The target is a TIR domain-containing protein.

Target sequence: MKQVFVSFHYTAKDKSVNGFGNYVGEFNPDDYLNDLRNFILDLEEKITKVFEDQTKIPCAIKVMFWR

Starting binder: HEYLSYRPASPEDQEDIDEEKINRMIDTLEKLRDETENEVIQIALEKAIDALEILREQGAMSLKQFKKVLYLIYLDYKDEPGFDAEALLDVINQ

Predicted complex (target, then binder):
Amino acid sequence: MKQVFVSFHYTAKDKSVNGFGNYVGEFNPDDYLNDLRNFILDLEEKITKVFEDQTKIPCAIKVMFWR
Amino acid sequence: HEYLSYRPASPEDQEDIDEEKINRMIDTLEKLRDETENEVIQIALEKAIDALEILREQGAMSLKQFKKVLYLIYLDYKDEPGFDAEALLDVINQ
């Protein structure tokens, strides 16, 4: 497991709010070496869950940068 | 250990949004996406284009924060063969 830094933008599904954020979490990069798009989808899904749990706002999350 | 931070767009981020300027930024990013063979860059630029399309529709995104994220991409990939990083820098400096 390794830490990943992510920059993302978010938009509420009802379009009431949008903005940018950062996320740090753990993942196993070896599981995604040949499946970068699945890695990004899993990141977006995980960040969406964490974001919605904290804000109670259903959002679309788009990962723009990760390291 | 997990960390999340976020910042909503604010009225101060809503400068006069020129749709033609946004369209030119999108066109440049699409060209860069199509010219590079690096899948990481392709996906990052796709997501940046998605963000600009949302800005064009809603008019309320921090272009300053958007450009900061583009600058992170620039710093990581400025030496990548086949990627015109100076064109990305031009988008950032608009």

All structures and binding effects described here are predicted by computation, and none has been measured.

The first design changes binder alanine 44 to glutamate, and predicted binding goes down sharply. Ala44, in helix 2, only grazes the target's Met64 and Trp66. Glu44 brushes target Phe65, Trp66 and Arg67, but the binder shifts and loses the salt bridge from its Glu46 to target Arg37. A longer, charged side chain probably fits poorly against this largely nonpolar patch. The starting binder remains the baseline.

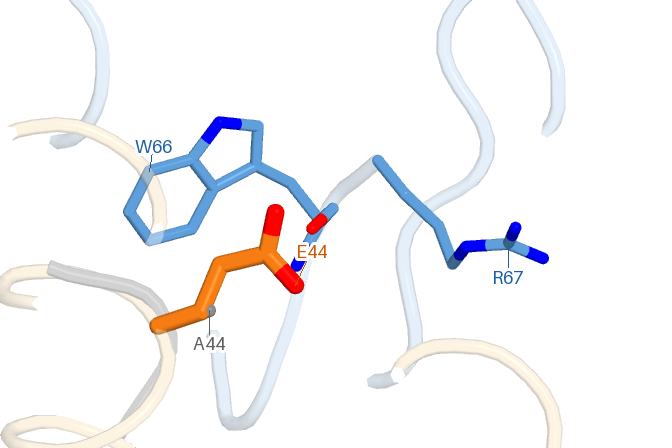
Alanine 44 to glutamate, with the old binder laid onto the new pose, the old side chain gray, the new one orange, and target Trp66 and Arg67 blue. Throughout, dashed lines are the polar contacts of just the one model drawn; the text goes by what most predictions agree on, which may be fewer bonds.

Replacing lysine 47 with arginine in the binder's helix 2 has a neutral influence on predicted binding. Either residue forms a salt bridge with target Glu44 and rests against Lys62, Val63 and Met64, close to the like charge of Lys62. The replacement appears to preserve both the attraction and the repulsion, and it is not kept.

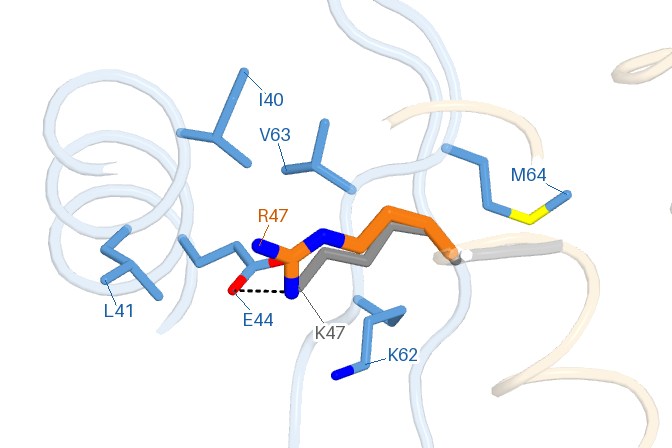
Lysine 47 to arginine, with target Glu44, Lys62, Val63 and Met64.

With binder phenylalanine 66 changed to leucine, the modelled complex stays about as stable as before. Phe66 in helix 3 lies against target Phe20 and Met64, whereas the smaller Leu66 scarcely reaches Met64. The binder's Arg7 and Asp13 pick up contacts with Phe20, which may make up for the missing ring. The baseline keeps Phe66.

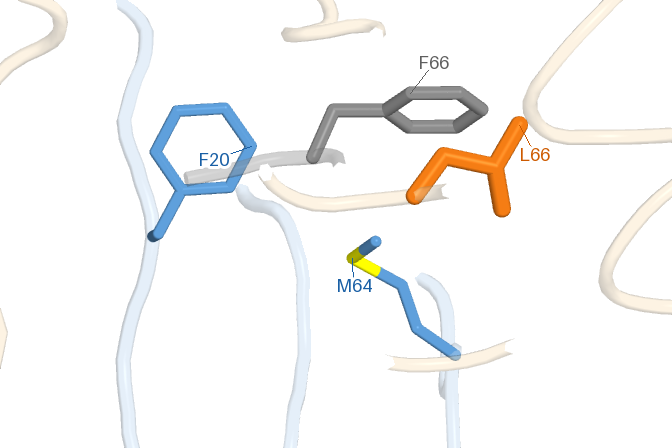
Phenylalanine 66 to leucine, beside target Phe20 and Met64.

The next design is built from the baseline by changing tyrosine 3 to phenylalanine, glutamate 39 to valine and glutamate 46 to arginine. It is predicted to be the weaker binder by far. In the baseline, Tyr3 pairs its backbone with target Val24, Glu39 leans on target Leu36, and Glu46 forms a salt bridge with target Arg37. The variant cannot be placed reliably, so its contacts are unknown. Putting a positive charge opposite Arg37 is a plausible cause, but the three effects cannot be separated, and all three replacements are dropped.

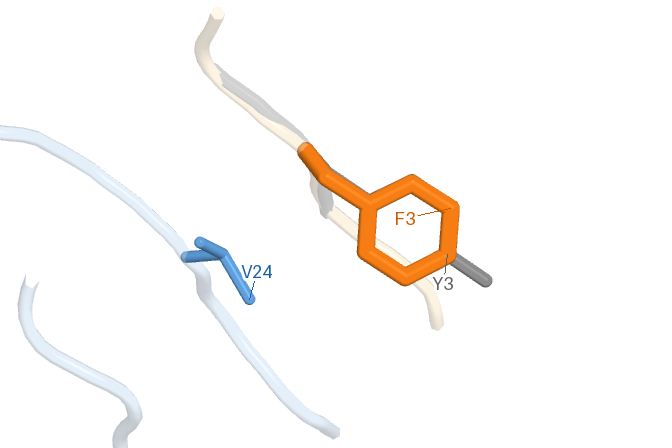
Tyrosine 3 to phenylalanine, with target Val24.

Relative to the baseline, changing lysine 47 to arginine, alanine 60 to isoleucine and methionine 61 to glycine makes a better predicted binder. Arg47 keeps the partners that lysine has. In the binder's loop, Ile60 retains the backbone hydrogen bond to target Asn18, while Gly61 gives up methionine's contact with target Phe20 and only skims Asn18. These contacts do not explain the gain. Arg47 alone is neutral, which points to the loop replacements or to the combination. This design becomes the baseline.

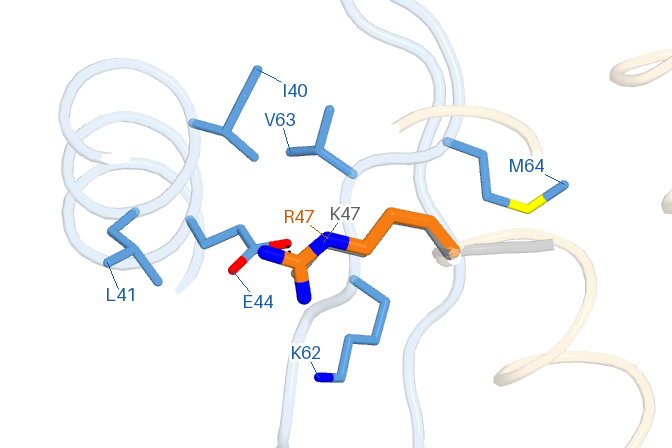
Lysine 47 to arginine in the combined design, with target Glu44, Lys62, Val63 and Met64.

Compared with this baseline, a design changing tyrosine 3 to tryptophan is expected to bind about the same. Trp3, in the binder's strand, keeps the backbone hydrogen bond and packing with target Val24 and also reaches Asn22. Backbone pairing may matter more here than ring size. Tyr3 stays.

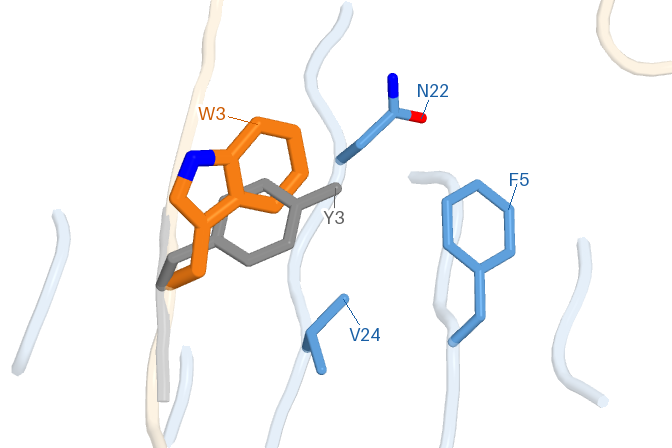
Tyrosine 3 to tryptophan, near target Phe5, Asn22 and Val24.

When binder valine 69 changes to lysine, computed binding goes down. Val69 in helix 3 sits against target Ser7 and Met64. Lys69 keeps both, reaches target Phe20 and adds hydrogen bonds to Ser7 and Asn22. The cost of partly burying a charge beside nonpolar residues probably outweighs those new bonds, and the baseline keeps valine.

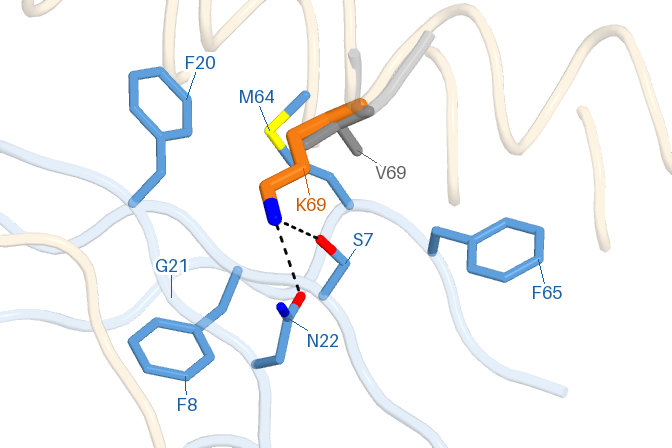
Valine 69 to lysine, among target Ser7, Phe20, Asn22 and Met64.

Changing isoleucine 73 to methionine, also in the binder's helix 3, favors predicted binding. Ile73 touches target Phe65, while Met73 spans both Met64 and Phe65. Elsewhere, binder Ala44 meets target Trp66 and binder Gln14 gains a hydrogen bond to the backbone of target Asn18, although some other packing is lost. The longer, flexible side chain may fit this hydrophobic stretch more easily than a branched one. Met73 joins the baseline.

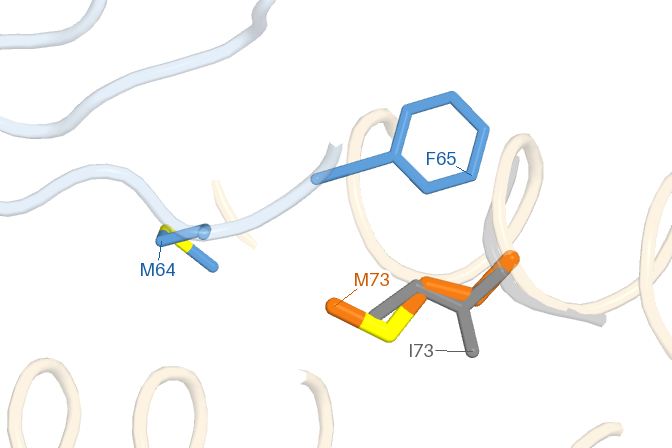
Isoleucine 73 to methionine, with target Met64 and Phe65.

Owing to a change of binder leucine 4 to methionine, the modelled complex weakens. In the current baseline, this strand residue contacts target Tyr23, Val50 and Gln54. Met4 keeps the first two and trades Gln54 for Phe8, Ile47 and Phe51, while the bond from binder Gln14 to target Asn18 disappears. The wider reach does not pay off, perhaps because leucine's branched shape suits the pocket and gives up less flexibility on binding. Leu4 is retained.

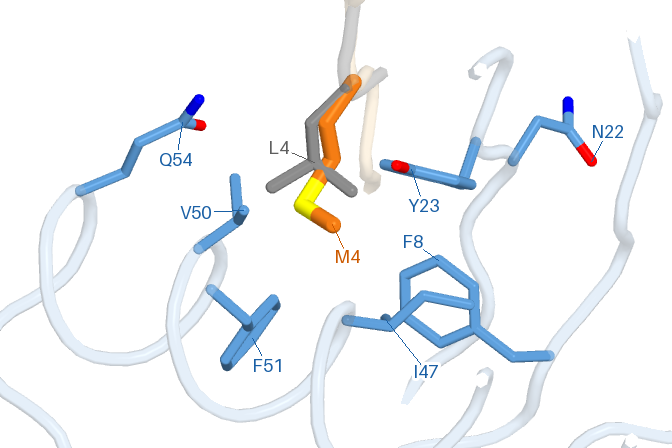
Leucine 4 to methionine, among target Phe8, Tyr23, Ile47, Val50, Phe51 and Gln54.

Another design is built from the baseline with valine 40 to asparagine, isoleucine 43 to phenylalanine and arginine 47 to lysine, all in helix 2. It is computed to be a much weaker binder. Asn40 contacts target Leu36 instead of Trp66. Phe43 keeps target Arg37 and Trp66 but exchanges Leu36 for Ile40 and Leu41. Lys47 holds the salt bridge to target Glu44, yet loses arginine's packing against Ile40 and Lys62 and its hydrogen bond to the Val63 backbone. Added polarity, added bulk and the lost bond could each contribute, and none of the replacements is carried forward.

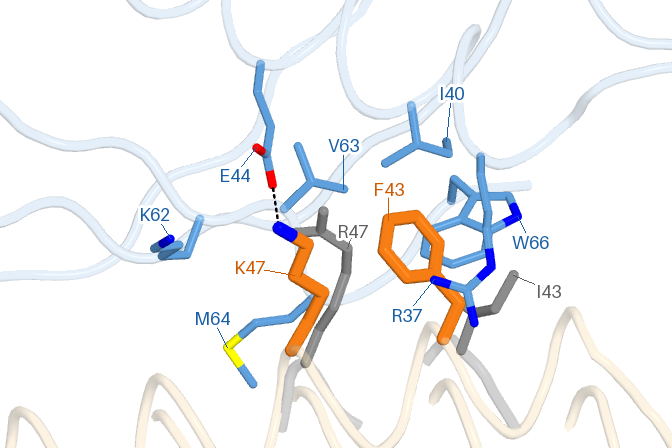
Arginine 47 to lysine and isoleucine 43 to phenylalanine, with target Arg37, Ile40, Glu44, Val63 and Trp66.

Relative to the baseline, changing serine 5 to asparagine makes a poorer predicted binder. In the baseline's strand, Ser5 makes only slight contact with target Asn22. Asn5 pairs with its backbone and adds a further hydrogen bond to it, while binder Gln14 again loses its bond to target Asn18. The local contacts do not account for the decline. Ser5 stays.

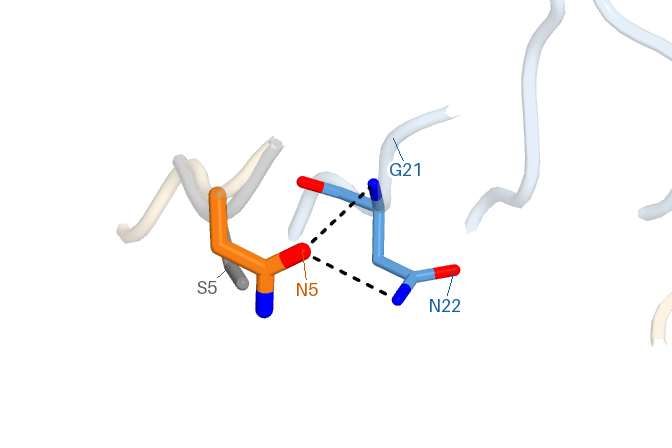
Serine 5 to asparagine, beside target Gly21 and Asn22.

A design changing alanine 51 to isoleucine is expected to bind better than the baseline. From helix 2, Ala51 reaches only target Met64, whereas Ile51 nestles among His9, Phe20, Lys62 and Met64. Binder Ala48 and Leu70 also close in on Met64, and binder Val69 on Phe20. The larger hydrophobic side chain likely fills space that alanine leaves open. The Gln14 bond is lost here too, so its loss need not mean a poorer design. Ile51 enters the baseline.

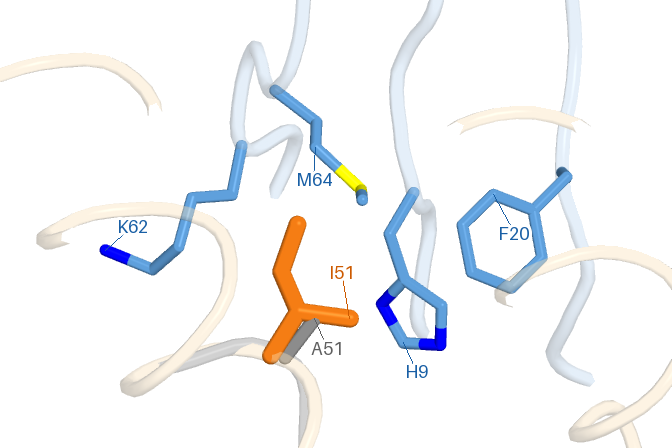
Alanine 51 to isoleucine, with target His9, Phe20, Lys62 and Met64.

When binder isoleucine 51 is then changed to glycine, predicted binding falls steeply. The contacts with target His9, Phe20 and Lys62 vanish, leaving only a faint touch on Met64. Together with the alanine result, this suggests that the site rewards nonpolar bulk, and glycine may also loosen the helix. The baseline keeps Ile51.

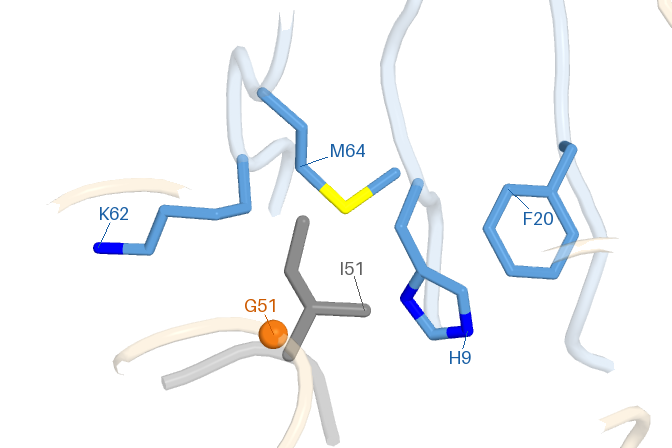
Isoleucine 51 to glycine, with target His9, Phe20, Lys62 and Met64.

Changing isoleucine 60 to threonine in the binder's loop has a neutral influence on computed binding. Ile60 now lies at the edge of contact with target Asn18, and Thr60 makes a backbone hydrogen bond to it. Alanine and isoleucine make that bond in earlier designs, so it seems to need no particular side chain. Ile60 remains.

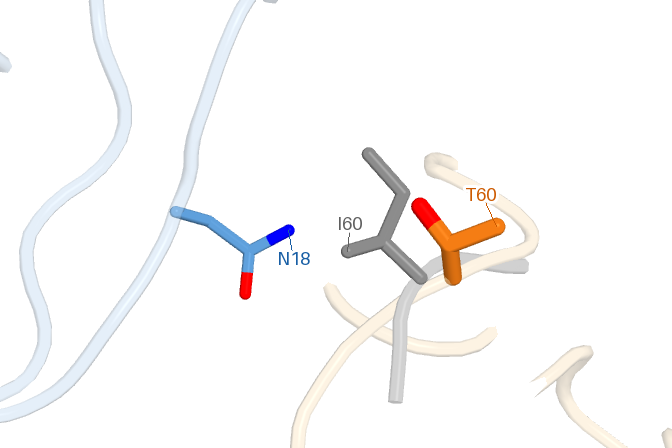
Isoleucine 60 to threonine, next to target Asn18.

With binder aspartate 50 changed to glutamine, the complex is predicted to hold much as before. Asp50 in helix 2 rests against target Lys62, and Gln50 adds a hydrogen bond to that contact. The new bond may simply offset the loss of a negative charge near the lysine. The baseline is unchanged.

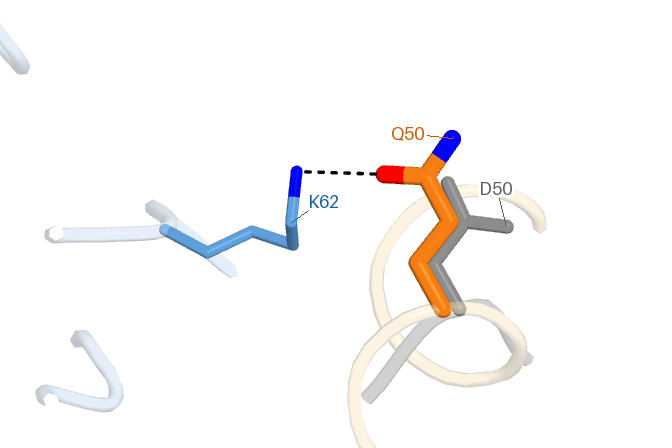
Aspartate 50 to glutamine, with target Lys62.

A design changing phenylalanine 66 to tyrosine is built from the baseline, and its predicted binding is neither stronger nor weaker. Both rings lie against target Phe20 and Met64, and binder Leu55 gains a contact with Phe20. The added hydroxyl finds no evident partner on the target, and Phe66 stays.

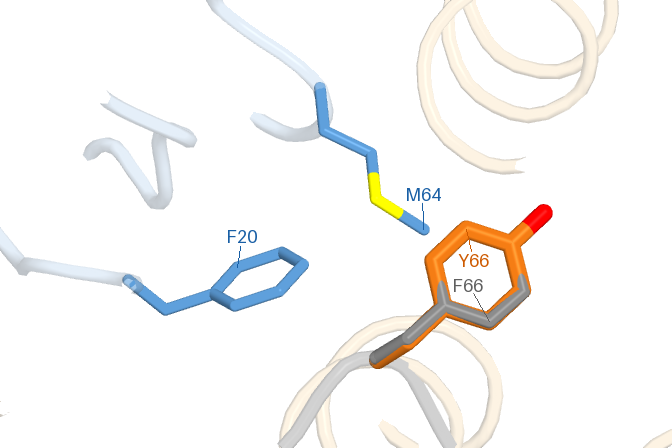
Phenylalanine 66 to tyrosine, beside target Phe20 and Met64.

The best design overall carries lysine 47 to arginine, alanine 51 to isoleucine, alanine 60 to isoleucine, methionine 61 to glycine and isoleucine 73 to methionine. It is predicted to bind far better than the starting binder, and its interface is modelled with confidence.

Final binder: HEYLSYRPASPEDQEDIDEEKINRMIDTLEKLRDETENEVIQIALERAIDILEILREQGIGSLKQFKKVLYLMYLDYKDEPGFDAEALLDVINQ

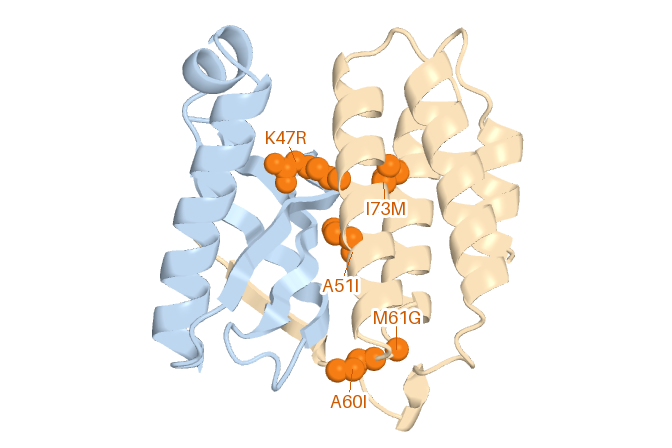
The whole final complex, with the target pale blue, the binder pale orange and the side chains that differ from the start as orange spheres.

For this target, the predictions favor a binder whose Tyr3, Ser5, Arg7 and Ala9 pair backbone to backbone with target Val24, Asn22, Phe20 and Asn18, with leucine at binder position 4 facing target Tyr23 and Val50. They also favor hydrophobic cover for target Phe20, Met64 and Phe65, best supplied here by the binder's Ile51, Val69 and Met73. Along helix 2, the favored design has a small Ala44 and aliphatic Val40 and Ile43 against target Trp66, with Glu46 and Arg47 opposite target Arg37 and Glu44, although positions 40, 43 and 46 are never tested alone.

Binder positions 3, 50, 60 and 66 tolerate the single replacements tried. The predictions argue against glutamate at 44, lysine at 69, glycine at 51, methionine at 4 and asparagine at 5, and they reward well-fitted nonpolar packing more consistently than added hydrogen bonds.